Refining an antibody against a Streptomyces SH3 domain-containing protein

The starting design is an antibody Fv lying across loops and strands of an SH3 domain-containing protein from Streptomyces, possibly a single domain of it. Structures and outcomes here all come from computer prediction, not measurement.

Target: MTQTAAVSAATLTLAGAAFVLAPSASAVGTSACNSGQSFIHSPFPGHLNTGPVNLRTSPSTGSSSKGLLAKGTSLNLYCWKVDRKGDWDYAKATSGAHKNTYGWVYDKYVDWK

Starting design: VH: EVQLVESGGGLVQPGGSLRLSCAASEFTLSDYFMSWVRQAPGKGLEWVSVIPLSGITYYADSVKGRFTISRDSSKNTLYLQMNSLRAEDTAVYYCARLEKGVGFDYWGQGTLVTVSS VL: DIQMTQPPSPLFASVGDRVTITCRASQSISFILAWYQQKPGKAPKLLIYKADTLQSGVPSRFSGSGSETEFTLTISSLQPDDFATYYCQQGFNLPLTFGQGTKVEIK

Predicted starting complex, target first:
């Protein structure tokens, strides 16, 4: 059974319309950015200037936390959300306890160096 | 106060080359997105190029392949190397600081480039 | 590319008038919109960013509004110093693009 034929198998009906479900376009990913989208493929290095800082699921203080990042945690910064109450950066932690985890951090806590 | 001072403009023949400089004071140029914006005589503003903090350069299609933006951190200076100049490149060239989430918050006085036979 | 459209110049007005300048984006740019003032022989000056936020040192008679595709710069009571050309600019995506400008001239 080939991939084209397997599209009709039980895996197809299970994975059919749910293939690449909007996880790649979810509101918690780069789709929530309203600035810096042109730079996603050349992310900026940065780090936290304070801690502990929440690594959040969405760019708001009311959103869930994926965990706490210590002061000095290294980041890759991909794009950001400009907001009237303060900006949020979409980042991947590149050091510390949550290494390789993506999320949102409040821009005031980030040094872009 | 933040200052940006452009230099290097002048008259040049079509096909020629020119290098513009922009000296920055009161801030570290490499900590910001730095850009060139031009304005043809009597016309509107046109973005030309940007160099973000990363150093990866971006260009308007009209100048891609002919113009090169660069910076020298030791001199706190931005450059625009312009090659294969055309009449339509005639403009005042502004050096401008692009503040993330804001816009062009500081501009130099501009330097005139005239491309004419 | 995101095209920014402003009304054709000039816009004639008198001192004391309420002046409204519109700007339309060819696609949504959220509120990542800046307004600049430019006088002859001078560099542009940032007035408003994030569509409605005044830059430091800009008089309070200037205000901005709008989001997505439609934006407005308002001068509540035009002063002699306000006769100039006004540009909108989107900061959402490269290439960064400006409107063609709207020149405010004395009536």
């Amino acid at each position: 059974m080939t991939q084209t034929a397997a599209v009709s198998a039980a895996t197809l009906t299970l994975a059919g319309a749910a293939f690449v479900l909007a996880p790649s376009a979810s509101a918690v990913g780069t789709s929530a950015c309203n600035s810096g989208q042109s730079f996603i493929h050349s992310p900026f290095p940065g780090h936290l200037n304070t801690g502990p800082v929440n690594l959040r699921t969405s760019p708001s203080t009311g959103s869930s936390s994926k965990g706490l990042l210590a002061k000095g945690t290294s980041l890759n910064l991909y794009c950001w959300k400009v907001d009237r109450k303060g900006d949020w950066d979409y980042a991947k932690a590149t050091s510390g306890a949550h290494k390789n985890t993506y999320g949102w951090v409040y821009d005031k806590y980030v040094d872009w160096k | 106060e933040v200052q940006l001072v452009e230099s290097g403009g002048g008259l040049v023949q079509p096909g020629g080359s020119l290098r513009l400089s922009c000296a920055a004071s009161e801030f570290t140029l490499s900590d910001y997105f730095m850009s060139w914006v031009r304005q043809a005589p009597g016309k509107g503003l046109e973005w030309v190029s940007v160099i973000p903090l990363s150093g990866i350069t971006y260009y308007a299609d009209s100048v891609k392949g002919r113009f090169t933006i660069s910076r020298d951190s030791s001199k706190n200076t931005l450059y625009l190397q312009m090659n294969s100049l055309r009449a339509e490149d005639t403009a005042v060239y502004y050096c401008a600081r692009l503040e993330k989430g804001v816009g062009f918050d500081y501009w130099g006085q501009g330097t005139l480039v005239t491309v004419s036979s | 590319d995101i095209q920014m459209t402003q009304p054709p110049s000039p816009l004639f007005a008198s001192v004391g008038d309420r002046v409204t300048i519109t700007c339309r984006a060819s696609q949504s740019i959220s509120f990542i919109l800046a307004w600049y003032q430019q006088k002859p022989g001078k560099a542009p000056k940032l007035l408003i960013y994030k569509a409605d936020t005044l830059q430091s040192g800009v008089p309070s008679r200037f205000s901005g509004s709008g989001s997505e595709t439609e934006f407005t710069l308002t001068i509540s009571s035009l002063q002699p110093d306000d006769f100039a050309t006004y540009y909108c600019q989107q900061g959402f995506n490269l290439p960064l693009t400006f409107g063609q400008g709207t020149k405010v001239e004395i009536k």

Numbering runs sequentially along each chain. The heavy chain covers the target's F39, F44, W80 and W112, and heavy-chain K100 pairs with target D107. The light chain meets the target loops around N34, S38 and R84. Each round is compared with the parent, the best design so far.

What happens with heavy-chain P52F in CDR-H2 and light-chain I32V in CDR-L1? The calculation strongly disfavors them. The proline packed against target F39 and F44, and the isoleucine against N34 and V82. The variant cannot be placed reliably, so the cause stays open.

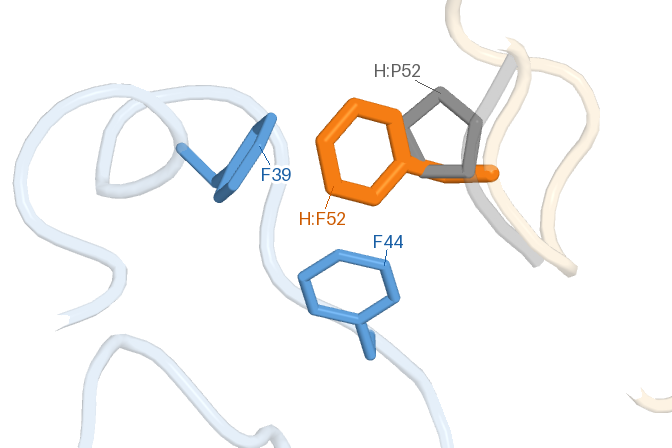
Heavy-chain P52F, overlaid on the parent's pose beside target F39 and F44, with the old side chain gray, the new orange and the target blue. Each close-up shows one of several predicted models, with close polar atoms joined by dashes; the text goes by what most predictions agree on, which may be fewer bonds.

How about heavy-chain S54N with light-chain F92L, in CDR-L3? The modelled interaction is essentially unchanged, and the parent stays. The asparagine keeps target F44 and adds a hydrogen bond to the S42 backbone, while the leucine keeps N34 but loses Q37. Heavy-chain K100 gains a salt bridge to target D89, and light-chain N93 loses its bond to S38. Gains and losses may cancel.

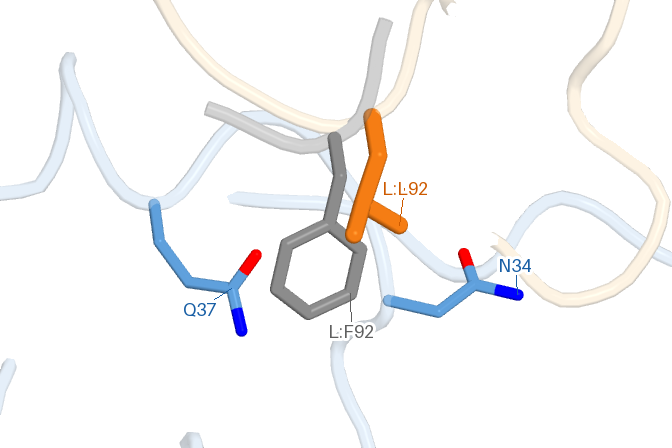
Light-chain F92L near target N34 and Q37.

What do heavy-chain P52Y and G101S do alongside light-chain G91N? They are predicted to destabilize the complex greatly. The glycines, in CDR-H3 and CDR-L3, only grazed target V82 and S35, respectively. Any of these larger residues could be responsible, and no dependable pose emerges to distinguish them.

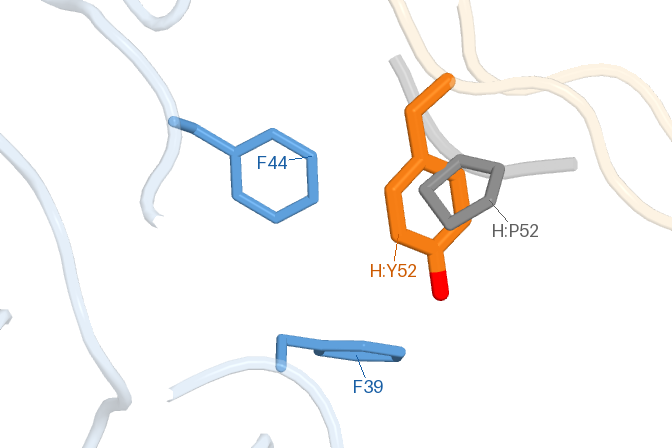
Heavy-chain P52Y with target F39 and F44.

Suppose we combine heavy-chain P52V and K100Y with light-chain L94F? The modelled interface deteriorates sharply, leaving no trustworthy pose. In CDR-H3, the lysine laid its hydrocarbon stem against target W80 and W112 and offered its charge to D107, a pairing tyrosine cannot reproduce. In CDR-L3, the leucine held target S38 and F39. Either loss could matter.

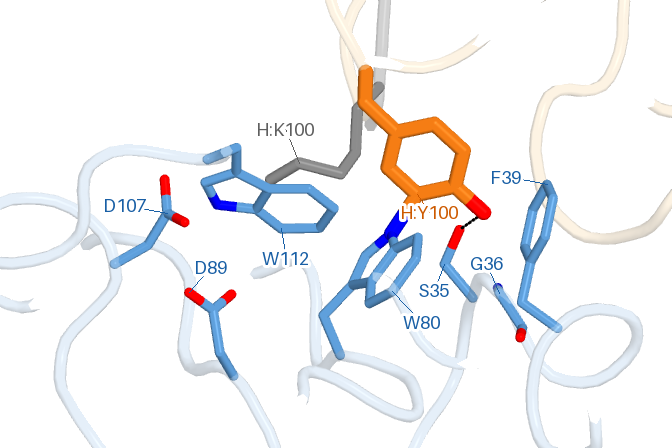
Heavy-chain K100Y near target W80, D89, D107 and W112.

What follows from heavy-chain L29V and L53T with light-chain F31I? They are expected to enhance affinity greatly, and become part of the parent. Heavy-chain position 29, in CDR-H1, makes no steady contact either way, and T53 merely brushes the target W112 that leucine packed against. Light-chain I31 keeps target V82 and R84 but releases D83. Meanwhile light-chain K50 bonds to the target's D83 backbone, D52 packs against R84, and S30 against N34. Smaller side chains may let the loops settle closer, though no change is isolated.

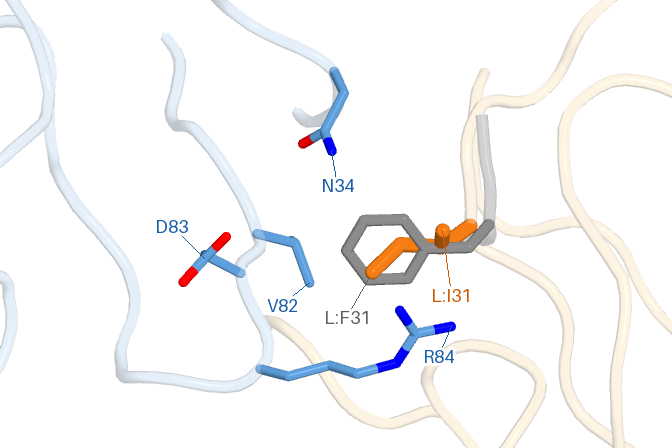
Light-chain F31I among target N34, V82, D83 and R84.

What about light-chain I31W and N93H? The modelled interaction gets much weaker. Tryptophan reaches target D83, as phenylalanine did, but the backbone bond from light-chain K50 and the packing of D52 disappear. Histidine gives up asparagine's hydrogen bond to target S38. A ring at light-chain 31 may keep its neighbors from seating.

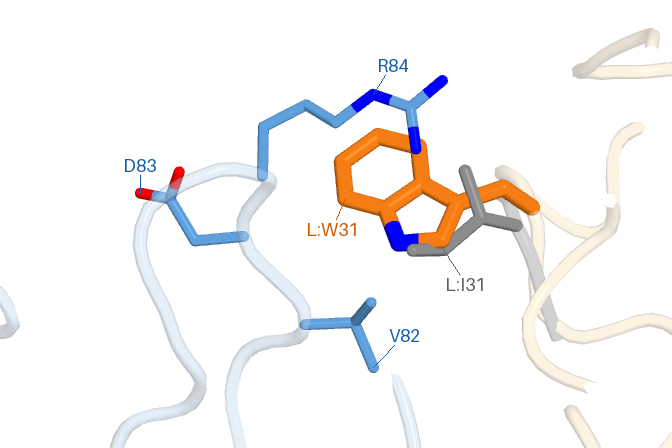
Light-chain I31W by target V82, D83 and R84, with the parent overlaid on the new pose.

How do heavy-chain K100T and light-chain L94R fare? The pair is heavily disfavored by the calculation, with no reliable pose. Threonine is short and uncharged, a poor substitute for lysine at target D107, and arginine brings charge where leucine lay against target F39. Both explanations are plausible but unconfirmed.

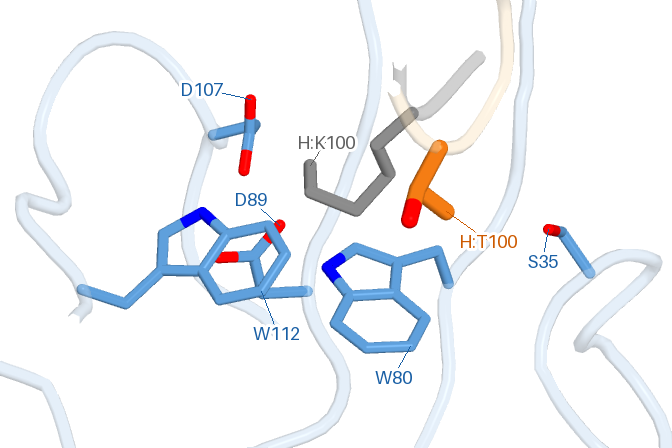
Heavy-chain K100T near target W80, D89, D107 and W112.

What if heavy-chain P52Y comes with S54D? The modelled interface improves, and both changes are kept. Where proline packed against target F39 and F44, tyrosine bonds to the F39 backbone and covers I40, H41 and F44. Aspartate retains serine's contact with target F44, adds P45 and hydrogen-bonds to H41. Heavy-chain T53 now bonds to the target's W112 backbone and touches K113, although heavy-chain Y58 leaves F39. Evidently the tyrosine can fit, so its earlier result probably reflects its companions or that parent.

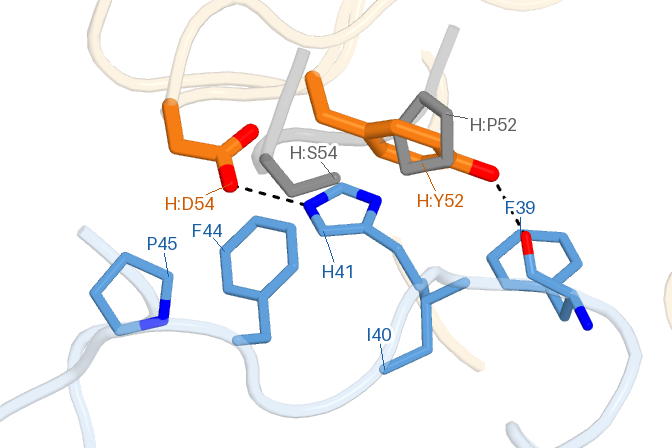
Heavy-chain P52Y and S54D with target F39, I40, H41, F44 and P45.

Where do heavy-chain T53K and L98V, plus light-chain S30D, take us? They are expected to reduce affinity substantially. Lysine packs against target W112 but loses threonine's backbone bond and its contact with K113, perhaps through charge repulsion. The valine in CDR-H3 still meets target F39, and the aspartate still bonds to N34, so heavy-chain 53 shows the clearest loss.

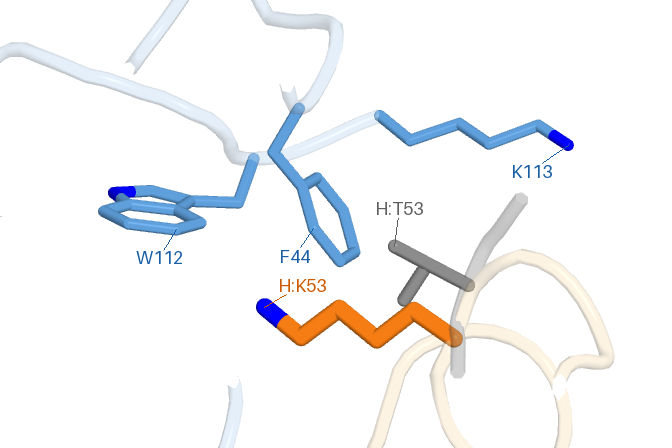
Heavy-chain T53K beside target F44, W112 and K113.

What comes of heavy-chain I56F in CDR-H2 and light-chain L96F in CDR-L3? The modelled interaction weakens greatly. The antibody adopts a different pose: heavy-chain 56 still meets target H41, but light-chain 96 trades F39 for S38. The rings may be too bulky for the parent's arrangement.

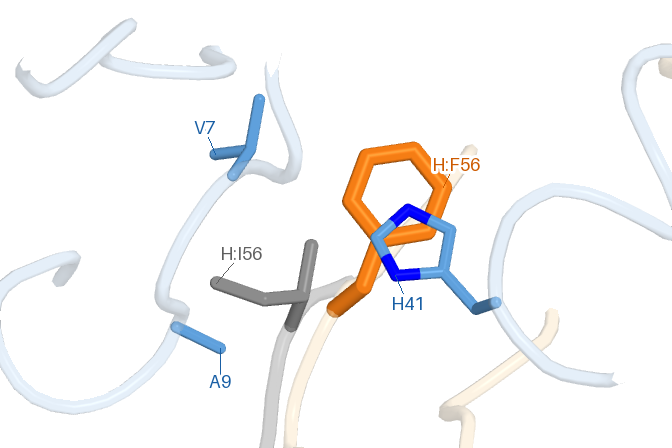
Heavy-chain I56F near target V7, A9 and H41, with the parent overlaid on the new pose.

What is the effect of heavy-chain D54L, I56Y and Y58E, all in CDR-H2? They are predicted to destabilize the complex severely. Leucine keeps target F44 and P45 but cannot hydrogen-bond to H41, and the other two positions also leave that histidine. The pose shifts, and heavy-chain Y52 loses its backbone bond. This suggests that the cluster around target H41 positions the loop.

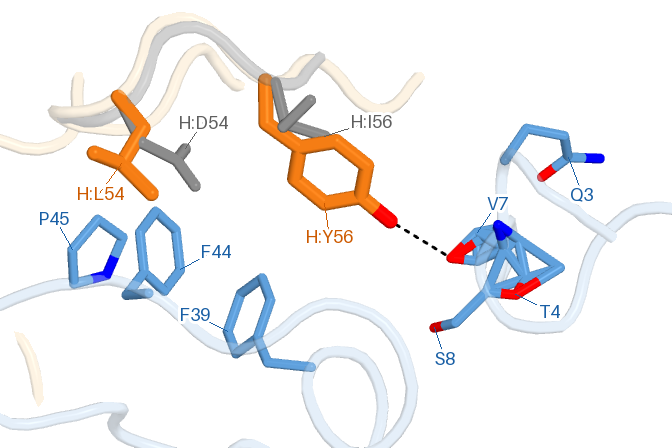
Heavy-chain D54L and I56Y near target S8, F39, F44 and P45, with the parent overlaid on the new pose.

And light-chain D52I, in CDR-L2, with F92E? The modelled interface deteriorates markedly. Isoleucine still packs against target R84 but forfeits the salt bridge, leaving the arginine without that polar partner. Light-chain 92 only skims the target before and after, so the contacts say little about the glutamate's share.

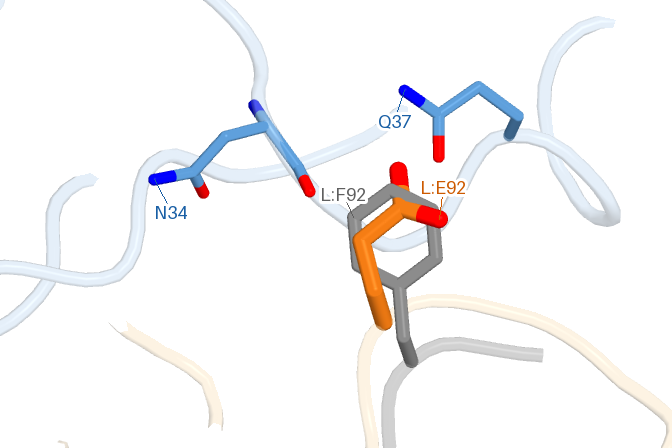
Light-chain F92E near target N34 and Q37.

How does heavy-chain Y52D do with light-chain F92W and L94Y? The calculation disfavors this set by a wide margin. None of the new residues holds a steady contact. The heavy-chain tyrosine's grip on target F39 through F44 is gone, as is the light-chain leucine's hold on S38 and F39. Disturbing both chains around this patch probably loosens the whole interface.

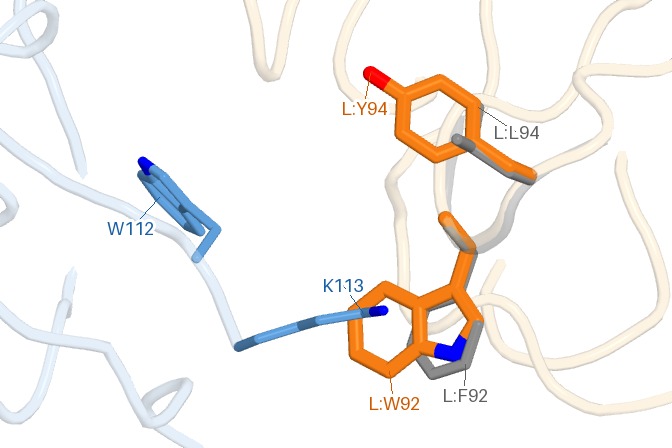
Light-chain F92W and L94Y with target W112 and K113, the parent overlaid on the new pose.

What happens with heavy-chain Y58N and light-chain D52N? Predicted affinity stays about level, and the parent is retained. Heavy-chain 58 loses its hydrogen bond to target H41, which therefore seems dispensable. The light-chain asparagine replaces the salt bridge to target R84 with a hydrogen bond, something isoleucine could not do. A neutral polar partner may suffice there.

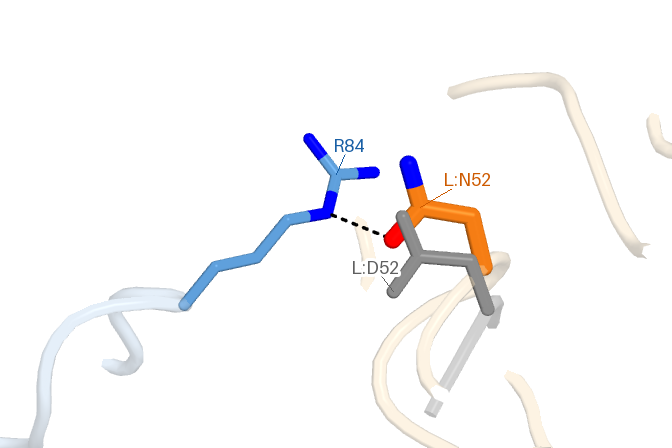
Light-chain D52N beside target R84.

What do we get from heavy-chain K100H and light-chain N93V? Affinity is expected to fall steeply. Lysine by now bridges target D89 and D107 and packs against W80 and W112, whereas histidine, shorter and mostly neutral, scarcely reaches D107. Valine also drops asparagine's contact with target S38. The lysine looks like the larger loss.

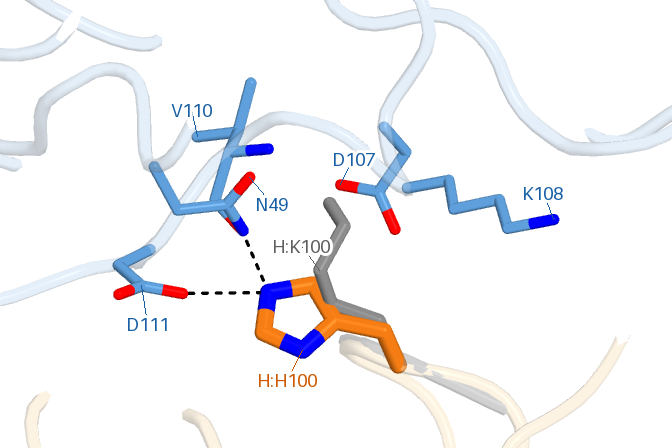
Heavy-chain K100H near target D107 and K108, with the parent overlaid on the new pose.

How about heavy-chain G101S with light-chain N93K? These are predicted to stabilize the complex, and both are carried forward. Glycine hardly met target D87, but serine's small hydroxyl hydrogen-bonds to both W80 and D87. Lysine packs against target S38 as asparagine did. The serine is the likelier contributor, though it is not tested alone.

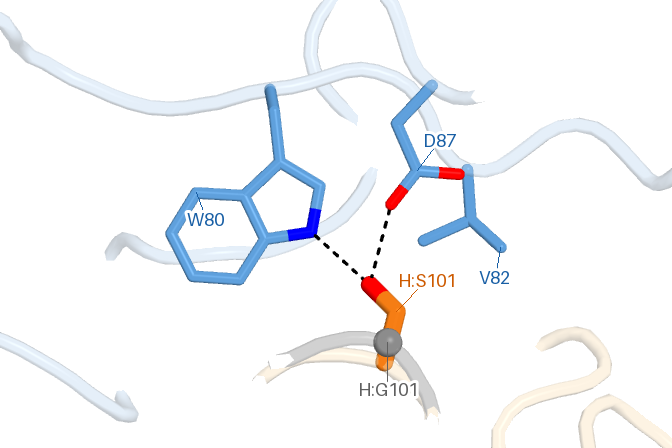
Heavy-chain G101S with target W80, V82 and D87.

What results from heavy-chain Y52W and D54L with light-chain I31G? The modelled interaction becomes far weaker, and the pose is uncertain. Tryptophan lacks tyrosine's hydroxyl, leucine cannot bond to target H41, and glycine leaves no side chain for V82 and R84. Their separate costs are unknown.

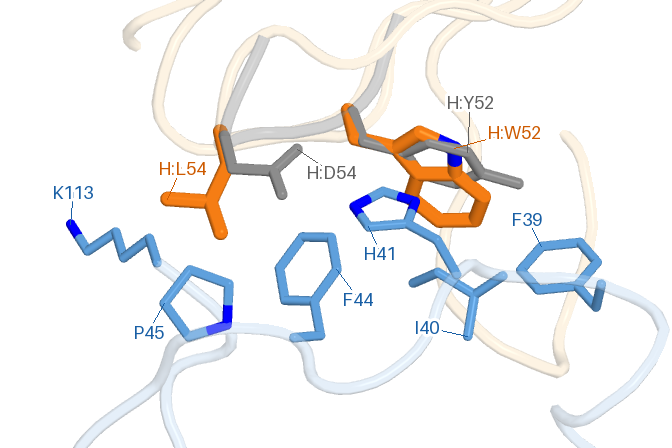
Heavy-chain Y52W and D54L, overlaid on the parent's pose near target F39, H41 and F44.

What about heavy-chain L98W and light-chain L94F? The modelled interface deteriorates badly, so the parent stands. Both leucines packed against target F39, and neither ring finds a steady contact. The light-chain backbone bond to target S38 goes too, and heavy-chain F33 and Y52 lose I40. The space around target F39 seems too tight for this added bulk.

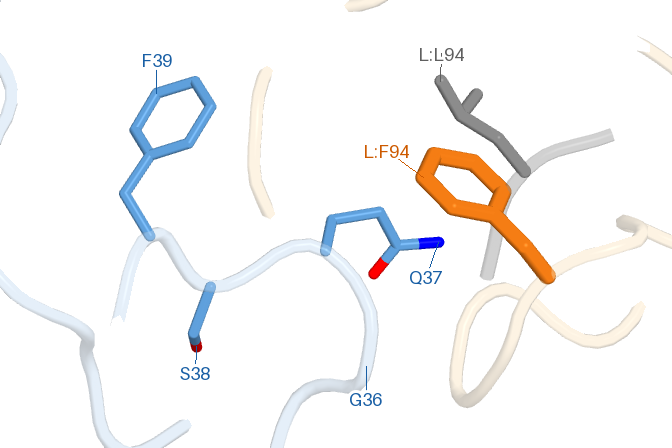
Light-chain L94F near target G36, Q37, S38 and F39.

The best design carries heavy-chain L29V, P52Y, L53T, S54D and G101S, with light-chain F31I and N93K. Its interface is confidently modelled, and it is expected to bind far more strongly than the start.

Final design: VH: EVQLVESGGGLVQPGGSLRLSCAASEFTVSDYFMSWVRQAPGKGLEWVSVIYTDGITYYADSVKGRFTISRDSSKNTLYLQMNSLRAEDTAVYYCARLEKSVGFDYWGQGTLVTVSS VL: DIQMTQPPSPLFASVGDRVTITCRASQSISIILAWYQQKPGKAPKLLIYKADTLQSGVPSRFSGSGSETEFTLTISSLQPDDFATYYCQQGFKLPLTFGQGTKVEIK

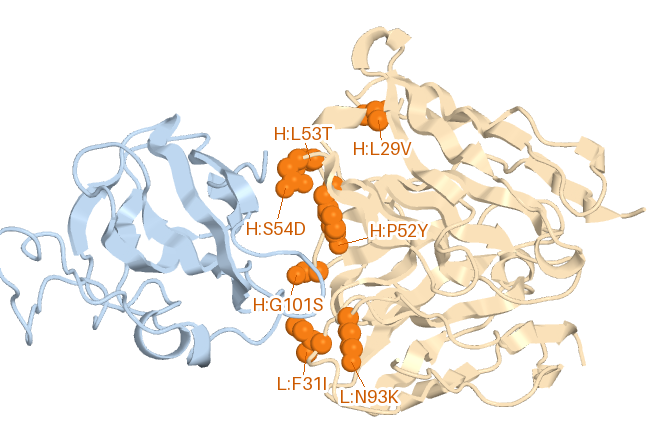
The final complex, with the target pale blue, the binder pale orange and side chains that differ from the start as orange spheres.

What, then, does this target want? Around its F39 to P45, the predictions favor heavy-chain F33, a tyrosine at heavy-chain 52 that both packs and hydrogen-bonds, and a polar partner for H41 at heavy-chain 54. They favor leucines against target F39 at heavy-chain 98 and light-chain 94 and 96, and threonine at heavy-chain 53 for the W112 backbone. Among the target's tryptophans and aspartates, they favor a long positive side chain at heavy-chain 100 and a small hydroxyl at 101. For the target's V82 to D87 stretch, they favor compact light-chain I31, positive K50, and an acidic or amide group at light-chain 52.

The predictions argue against replacing heavy-chain K100 or light-chain L94, swapping the leucines around target F39 for rings, and putting hydrocarbon in place of the polar partners of target H41 and R84. Because every round combines changes, these preferences remain inferences about individual positions.